# Mutating a nanobody against an Oxalobacteraceae DUF4402 protein

The starting design is a 115-residue nanobody (VHH) modelled against strands and adjoining loops of a DUF4402 domain-containing protein from Oxalobacteraceae. All structures are computed, and each effect comes from comparing predicted interfaces, not from measurement.

Target sequence: MIKALLTLALGASTAAAAAAPSPLQHIRIDAGGVDVELIDVPPDTPPELSYRAQGTCQPEVEITTVGEVLQARHLKSCHGKGDHEGTVFTLRLSAQSSFSLELGAGGVRISGGMAQYKRIDLAVKVGGIHNHRRDLALERRRPFLVGAAASLQRDTGEQAMQVALTYGGISLY

Starting nanobody: QLQLVESGGGLVQAGGSMRLSCAASRNIVIDDMGWHRQAPGKQRELVAKIFASFTEYADSVKGRFTISRDNTKNTVYLQMNSLKVEDTAVYYCAALDAGDDYLYWGQGTQVTVSS

Predicted structure:
Amino acid sequence: MIKALLTLALGASTAAAAAAPSPLQHIRIDAGGVDVELIDVPPDTPPELSYRAQGTCQPEVEITTVGEVLQARHLKSCHGKGDHEGTVFTLRLSAQSSFSLELGAGGVRISGGMAQYKRIDLAVKVGGIHNHRRDLALERRRPFLVGAAASLQRDTGEQAMQVALTYGGISLY
Amino acid sequence: QLQLVESGGGLVQAGGSMRLSCAASRNIVIDDMGWHRQAPGKQRELVAKIFASFTEYADSVKGRFTISRDNTKNTVYLQMNSLKVEDTAVYYCAALDAGDDYLYWGQGTQVTVSS
């Protein structure tokens, strides 16, 4: 009885051991708030990107895949219409997948399981990085005059996370 | 640790076009990437730089040169149009690695613009 349960656990671990570093999923968003949700699903689960209006102005966003890049580009922006106007994206990714995210202006909030990330690299040219997680020891740097960078490299996990933001903030929850 | 290899230089007539490429040895998504040039007897000068979607250009090349990147290929490009004899220089790819705060340089590629 107990040994059969251990055999099932070993069976699950063989699937994890067979997971080489996944190909880097490339996401590019021109502007807006981005909520990144790292979910416990297989690494070959396609990324899901959706958006909603924040406030009463209705943005129009084109979401396409060009080559290997999933990208969102505003056709109609609500920028400058008030503090409560804009676009909020939800990006759902497997917590077992590697990805890069580029955002021009706005904010990135990242939540979910991060145990599979051997490498985390975050950079903001103008703005800050806020780590609210106690399970991540990010090494912080200031490579830009008014910006920030933070990284983690460790011996566990197989995946990489890379986030580049020109204007705004990156927060880990 | 980061290696940069430039290509695409050569001889071109004034008014012509040329595209330089810079292949990086690793992913460059978080790096501030740029092109610099050094003409004989002059100091190296910034030509263009790119971080994410943000670009900057030296005044002498605005409207003629375009920097771009393809992160899926770890490559940065410099499209040079309406070339002038004054653009003759060795062009260097450069990267500021946000992780270790170190500036990396390629070997350079010669661009020669003949009148």

Numbering is sequential along each chain and follows no antibody scheme. In the binder's CDR1, N27, V29 and I30 lie against a target patch comprising L24, S100, D121, A123 and Q162, while D32 forms a salt bridge with target K125. In CDR2, F51 and F54 also meet that lysine. CDR3 reaches target R141 and P143, and framework N71 hydrogen-bonds to target E102. Each mutant is made from and compared with the best design so far, called the reference.

## 1. V29Q

With V29Q, the binder is predicted to hold the target less avidly. Binder V29 rests against target strand residues S100 and Q162, whereas the mutant cannot be placed reliably. Although those neighbours are polar, a compact valine may fit between them better than a long, flexible glutamine.

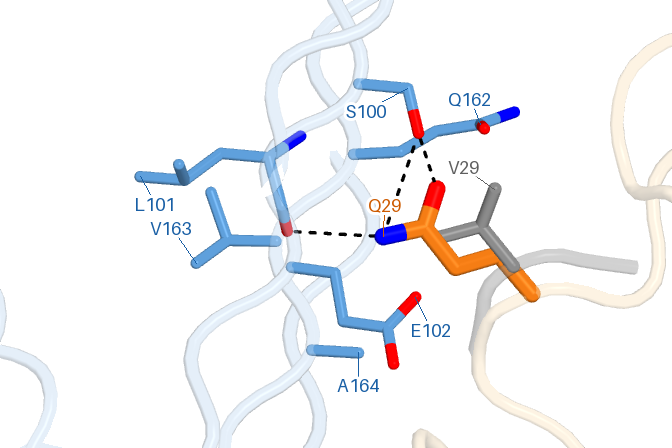
V29Q near target S100, E102 and Q162, with the old side chain in gray, the new one in orange and target residues in blue. Each close-up shows one of several predicted models, with close polar atoms joined by dashes; the text follows the consensus of the predictions, so the two can differ.

## 2. I30W

Modelled binding after I30W is worse than that of the reference. Binder I30 packs against target D121 and A123, and with tryptophan no dependable pose emerges. The indole is probably too bulky for a position so close to the strand.

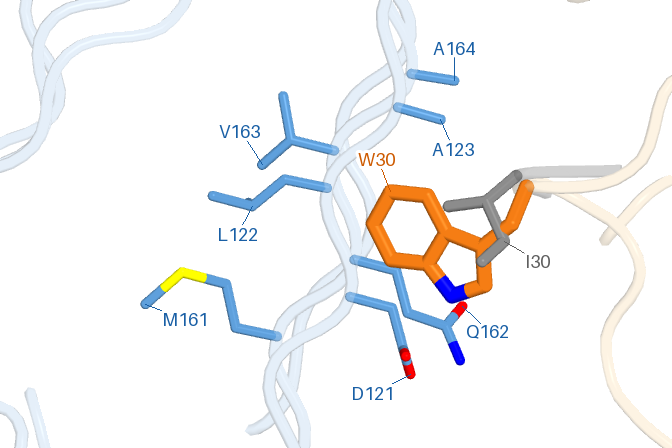
I30W laid onto the reference pose, near target D121, A123 and Q162.

## 3. F54M

Predicted affinity for the F54M mutant goes down. The ring of binder F54 lies against target K125, and the methionine mutant has no well-defined placement. A flexible hydrophobic chain apparently does not substitute for the ring at this loop.

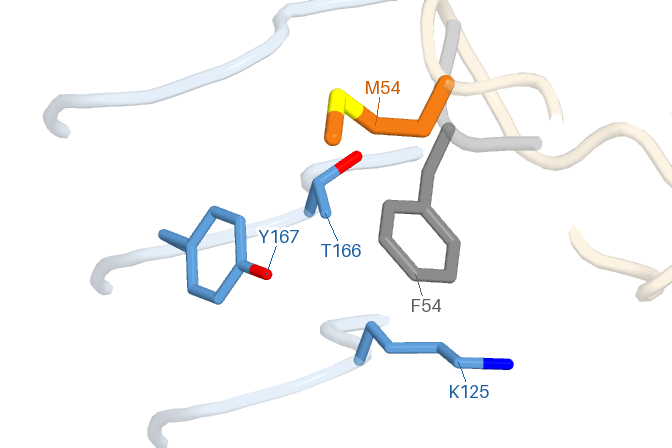
F54M beside target K125, T166 and Y167.

## 4. I30K

With I30K, the binder is expected to bind less tightly. Lysine could in principle pair with target D121, which the isoleucine touches, but no reliable complex supports such a pairing. A long, charged side chain may be a poor match for the neighbouring methyl group of target A123.

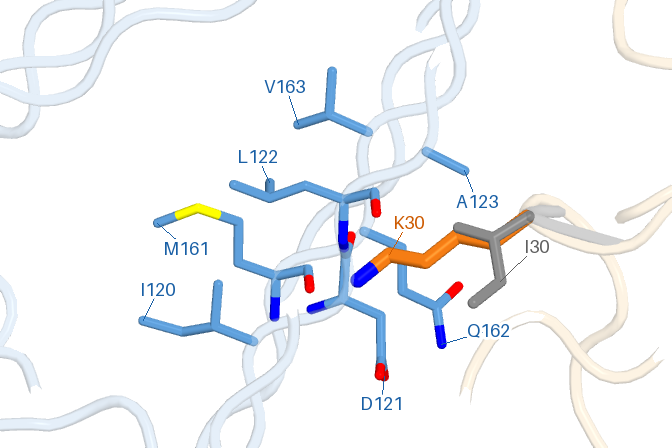
I30K overlaid on the reference pose, near target D121, A123 and Q162.

## 5. I30A

Computed binding after I30A falls below that of the reference. Alanine removes most of the side chain that meets target D121 and A123, and the binder's position becomes uncertain. This suggests that the site needs some nonpolar volume, so avoiding bulk and charge is not enough.

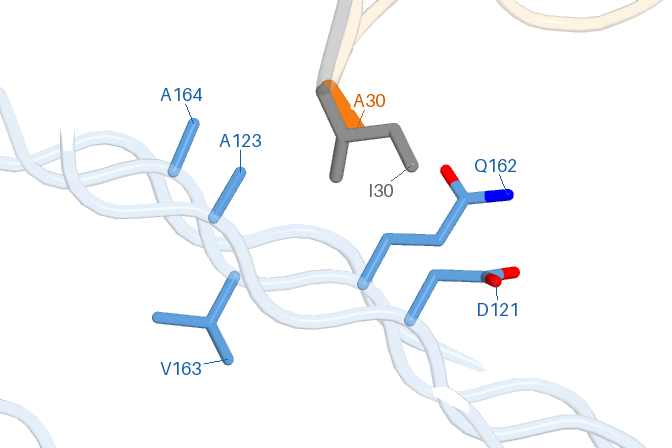
I30A laid onto the reference pose, near target D121, A123 and Q162.

## 6. F54G

Predicted affinity drops for F54G. Glycine removes the ring that contacts target K125, and the mutant finds no convincing pose. Either the missing side chain or greater backbone freedom in CDR2 could be responsible.

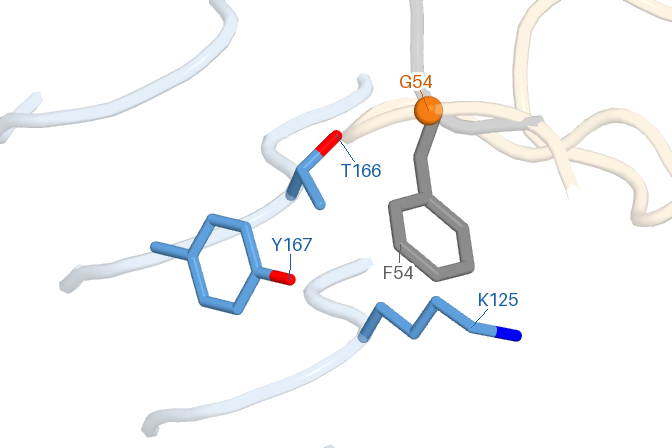
F54G overlaid on the reference pose, beside target K125, T166 and Y167.

## 7. F54S

With F54S, the binder is predicted to bind more avidly, and this mutant becomes the reference. Binder S54 sits against target T166 instead of K125, and binder S53 gains a backbone hydrogen bond to the same threonine. Binder A98 and D101 lose contact with target P143.

The ring is therefore dispensable in the model. A small polar side chain may let CDR2 settle against the target loop, without the length of methionine or the looseness of glycine.

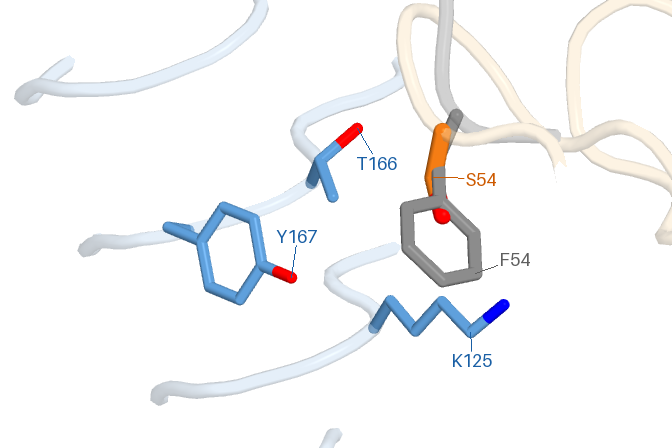
F54S beside target K125, T166 and Y167.

## 8. F51W

Modelled binding after F51W is far worse than that of the reference. Binder F51 nestles among target A123, K125, F144 and A164, a largely nonpolar site if the lysine's carbon chain is included. The tryptophan mutant cannot be positioned with confidence, which suggests that the site has room for a phenyl ring but not an indole.

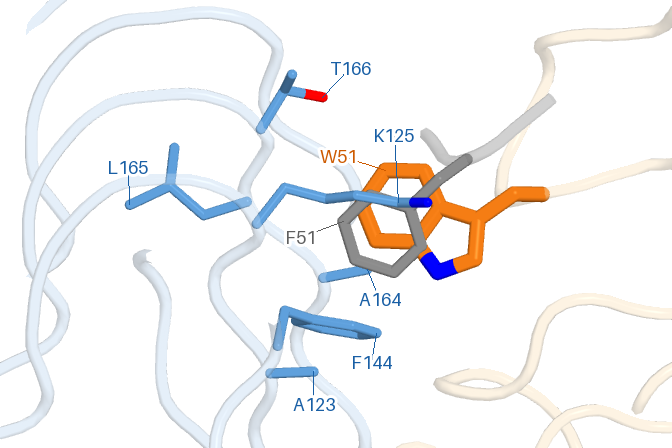
F51W among target A123, K125, F144 and A164.

## 9. Y102K

Predicted affinity for Y102K stays about the same, and the mutation is not kept. Neither tyrosine nor lysine makes a lasting target contact from this CDR3 position. Elsewhere, binder D101 regains target P143, while binder D32 leaves target F144 and binder S53 loses its hydrogen bonding to target T166. These shifts may offset one another or simply matter little.

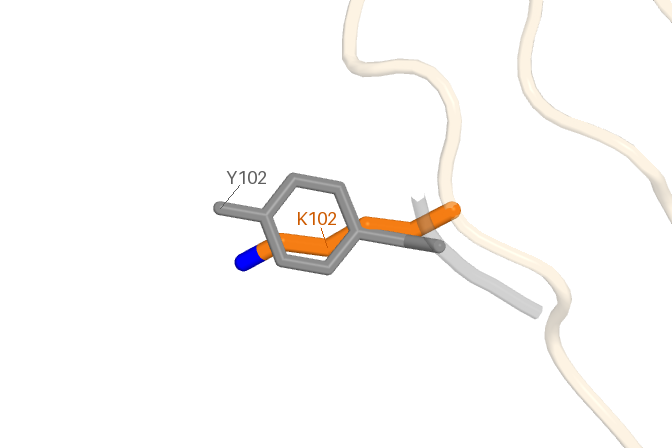
Y102K, with no target residue close enough to be drawn.

## 10. I30Y

With I30Y, the binder is expected to bind far less avidly. The packing of isoleucine against target D121 and A123 gives way to an unresolved binding mode. As with tryptophan, an aromatic ring seems to exceed the space available.

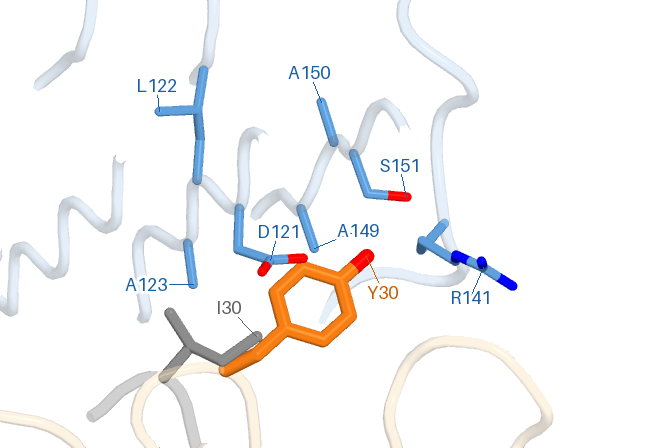
I30Y near target D121, A123, R141 and S151.

## 11. I30V/F51M

Computed binding after I30V/F51M is much weaker than that of the reference. Binder I30 and F51 cover adjoining patches that share target A123, and the double mutant has no trustworthy pose. Losing the phenyl ring beside target F144 is a plausible cause, but this mutant alone cannot separate the two mutations.

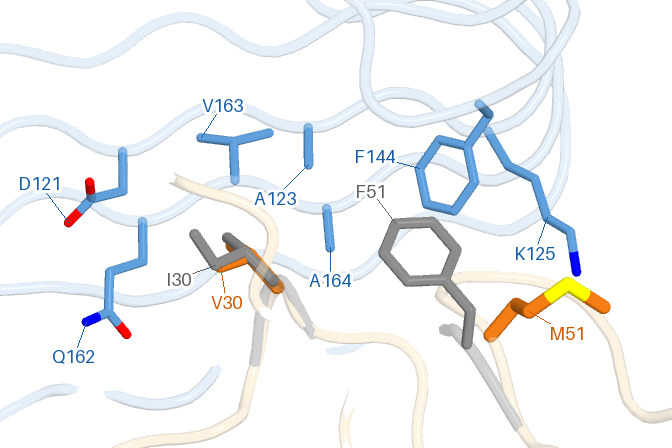
I30V/F51M laid onto the reference pose, near target D121, A123, K125 and F144.

## 12. V29Y/D100N

Predicted affinity for V29Y/D100N falls sharply. In the reference, binder V29 contacts target S100, while binder D100 has no consistent partner on the target. The mutant's placement is uncertain. Crowding at position 29 would agree with the V29Q result, although removing a charge from CDR3 may also contribute.

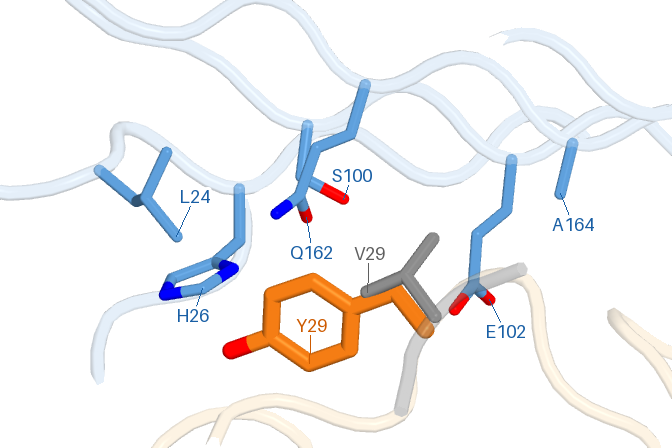
V29Y near target H26, S100, E102 and Q162.

## 13. G99V

With G99V, the binder is predicted to bind more tightly, and the mutation joins F54S in the reference. Binder G99 only grazes target R141 and P143 in the F54S design. Valine packs against target D121 and S151 and makes a backbone hydrogen bond to R141. Nearby, binder A98 gains target P143 and F144, and binder D101 also reaches P143.

Valine probably fills space over the strands that glycine leaves empty. Its branched side chain also restricts the backbone, which may hold CDR3 against the target.

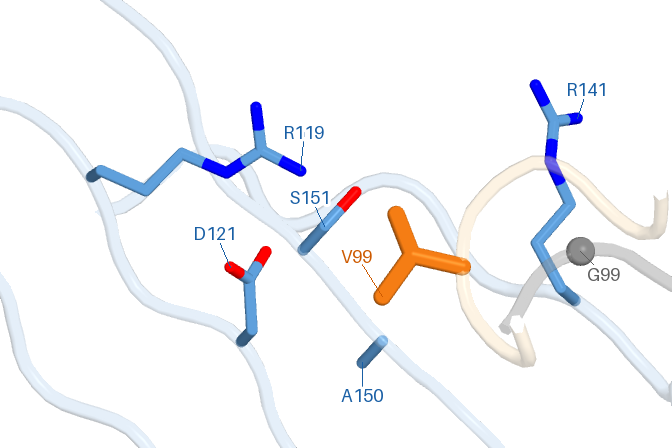
G99V near target D121, R141 and S151, with the old binder laid onto the new pose.

## 14. I30V/A98V

Modelled binding after I30V/A98V is better than that of the reference, and both mutations are carried forward. Binder V30 retains target D121 and A123 and adds Q162. Binder V98 retains target P143 and F144 and extends to A149, a nonpolar patch that should suit its added methyl groups. Binder S54 now touches and hydrogen-bonds to target K125, which loses its salt bridge to binder D32, and binder N27 leaves target L24.

Neither valine is tested alone, so the gain belongs to the pair. The acceptance of V30 here does make F51M the likelier liability in I30V/F51M.

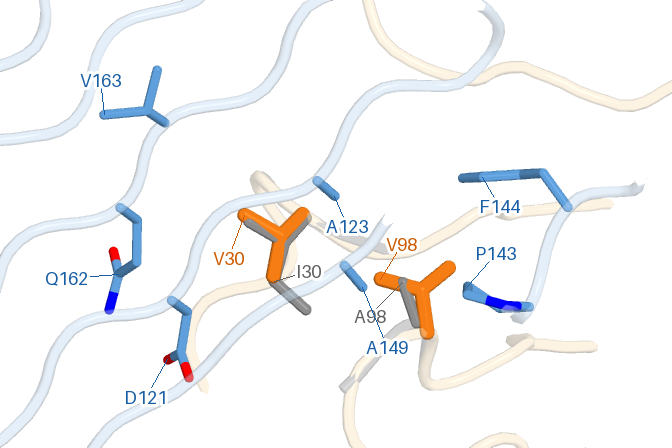
I30V/A98V near target D121, A123, P143, F144, A149 and Q162.

## 15. A52R

Predicted affinity for A52R goes down steeply. Binder A52 lies against target A164, and the arginine mutant yields no reliable complex. Contact between alanines implies a close approach, probably leaving little room for a long, charged side chain.

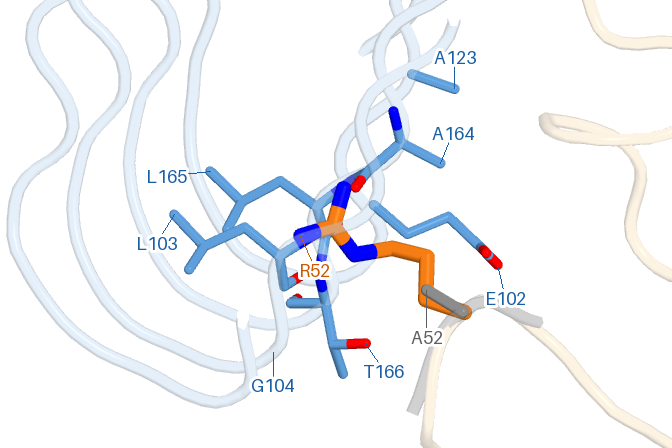
A52R overlaid on the reference pose, near target E102, G104, A164 and T166.

## 16. V30A

With V30A, the binder is expected to bind much less avidly, so valine is retained. Whereas binder V30 contacts target D121, A123 and Q162, alanine only brushes A123. Binder D32, S54 and T72 also lose their packing against target F144, K125 and E68, respectively. A new salt bridge from binder R69 to target E102 evidently does not compensate. As with I30A, a methyl group appears too small for this site.

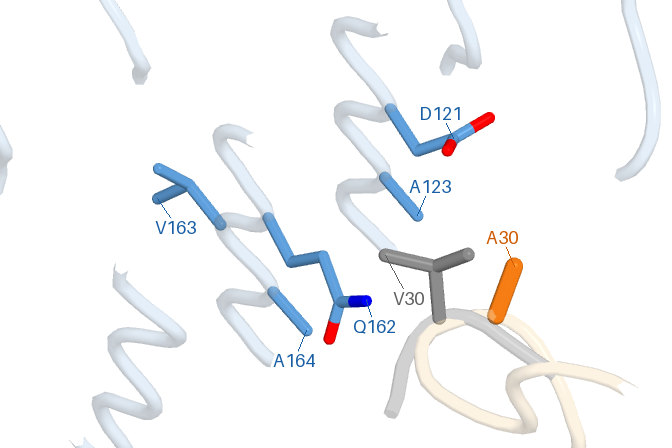
V30A near target D121, A123 and Q162.

## The resulting design

The best design is mutant 14, which carries I30V/F54S/A98V/G99V. Its predicted binding is far better than that of the starting nanobody, although confidence in the modelled interface is only moderate.

Final nanobody: QLQLVESGGGLVQAGGSMRLSCAASRNIVVDDMGWHRQAPGKQRELVAKIFASSTEYADSVKGRFTISRDNTKNTVYLQMNSLKVEDTAVYYCAALDVVDDYLYWGQGTQVTVSS

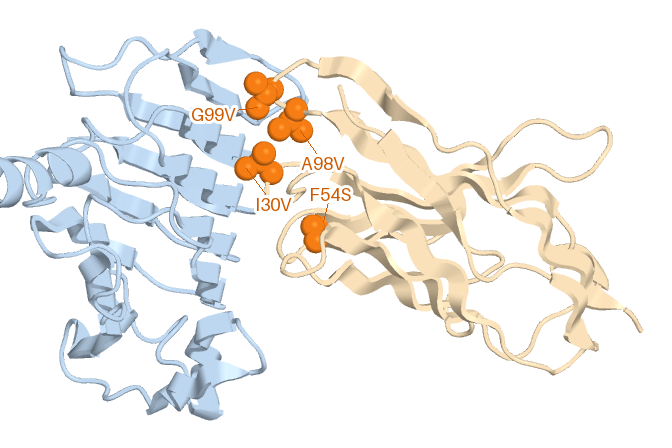
The whole final complex, with the target in pale blue, the binder in pale orange and side chains that differ from the start as orange spheres.

## What the predictions favor

The predictions favor compact nonpolar side chains against the target's strands. Binder position 30, over target D121 and A123, takes valine or isoleucine, while alanine, lysine, tyrosine and tryptophan all fare worse. Valine is also preferred at position 29, beside target S100 and Q162. In CDR3, valine is favored at position 99 against target D121 and S151. Valine at position 98 covers target P143, F144 and A149, though its benefit is seen only together with I30V.

In CDR2, the predictions favor phenylalanine at position 51 beside target F144, alanine at position 52 against target A164, and a small polar serine at position 54 near target K125 and T166. Binder position 102 makes no steady contact and tolerates lysine. The changes to avoid are longer or bulkier side chains at the closely fitted positions 29, 30, 51 and 52, methionine at 54 and probably at 51, and trimming as far as alanine at 30 or glycine at 54.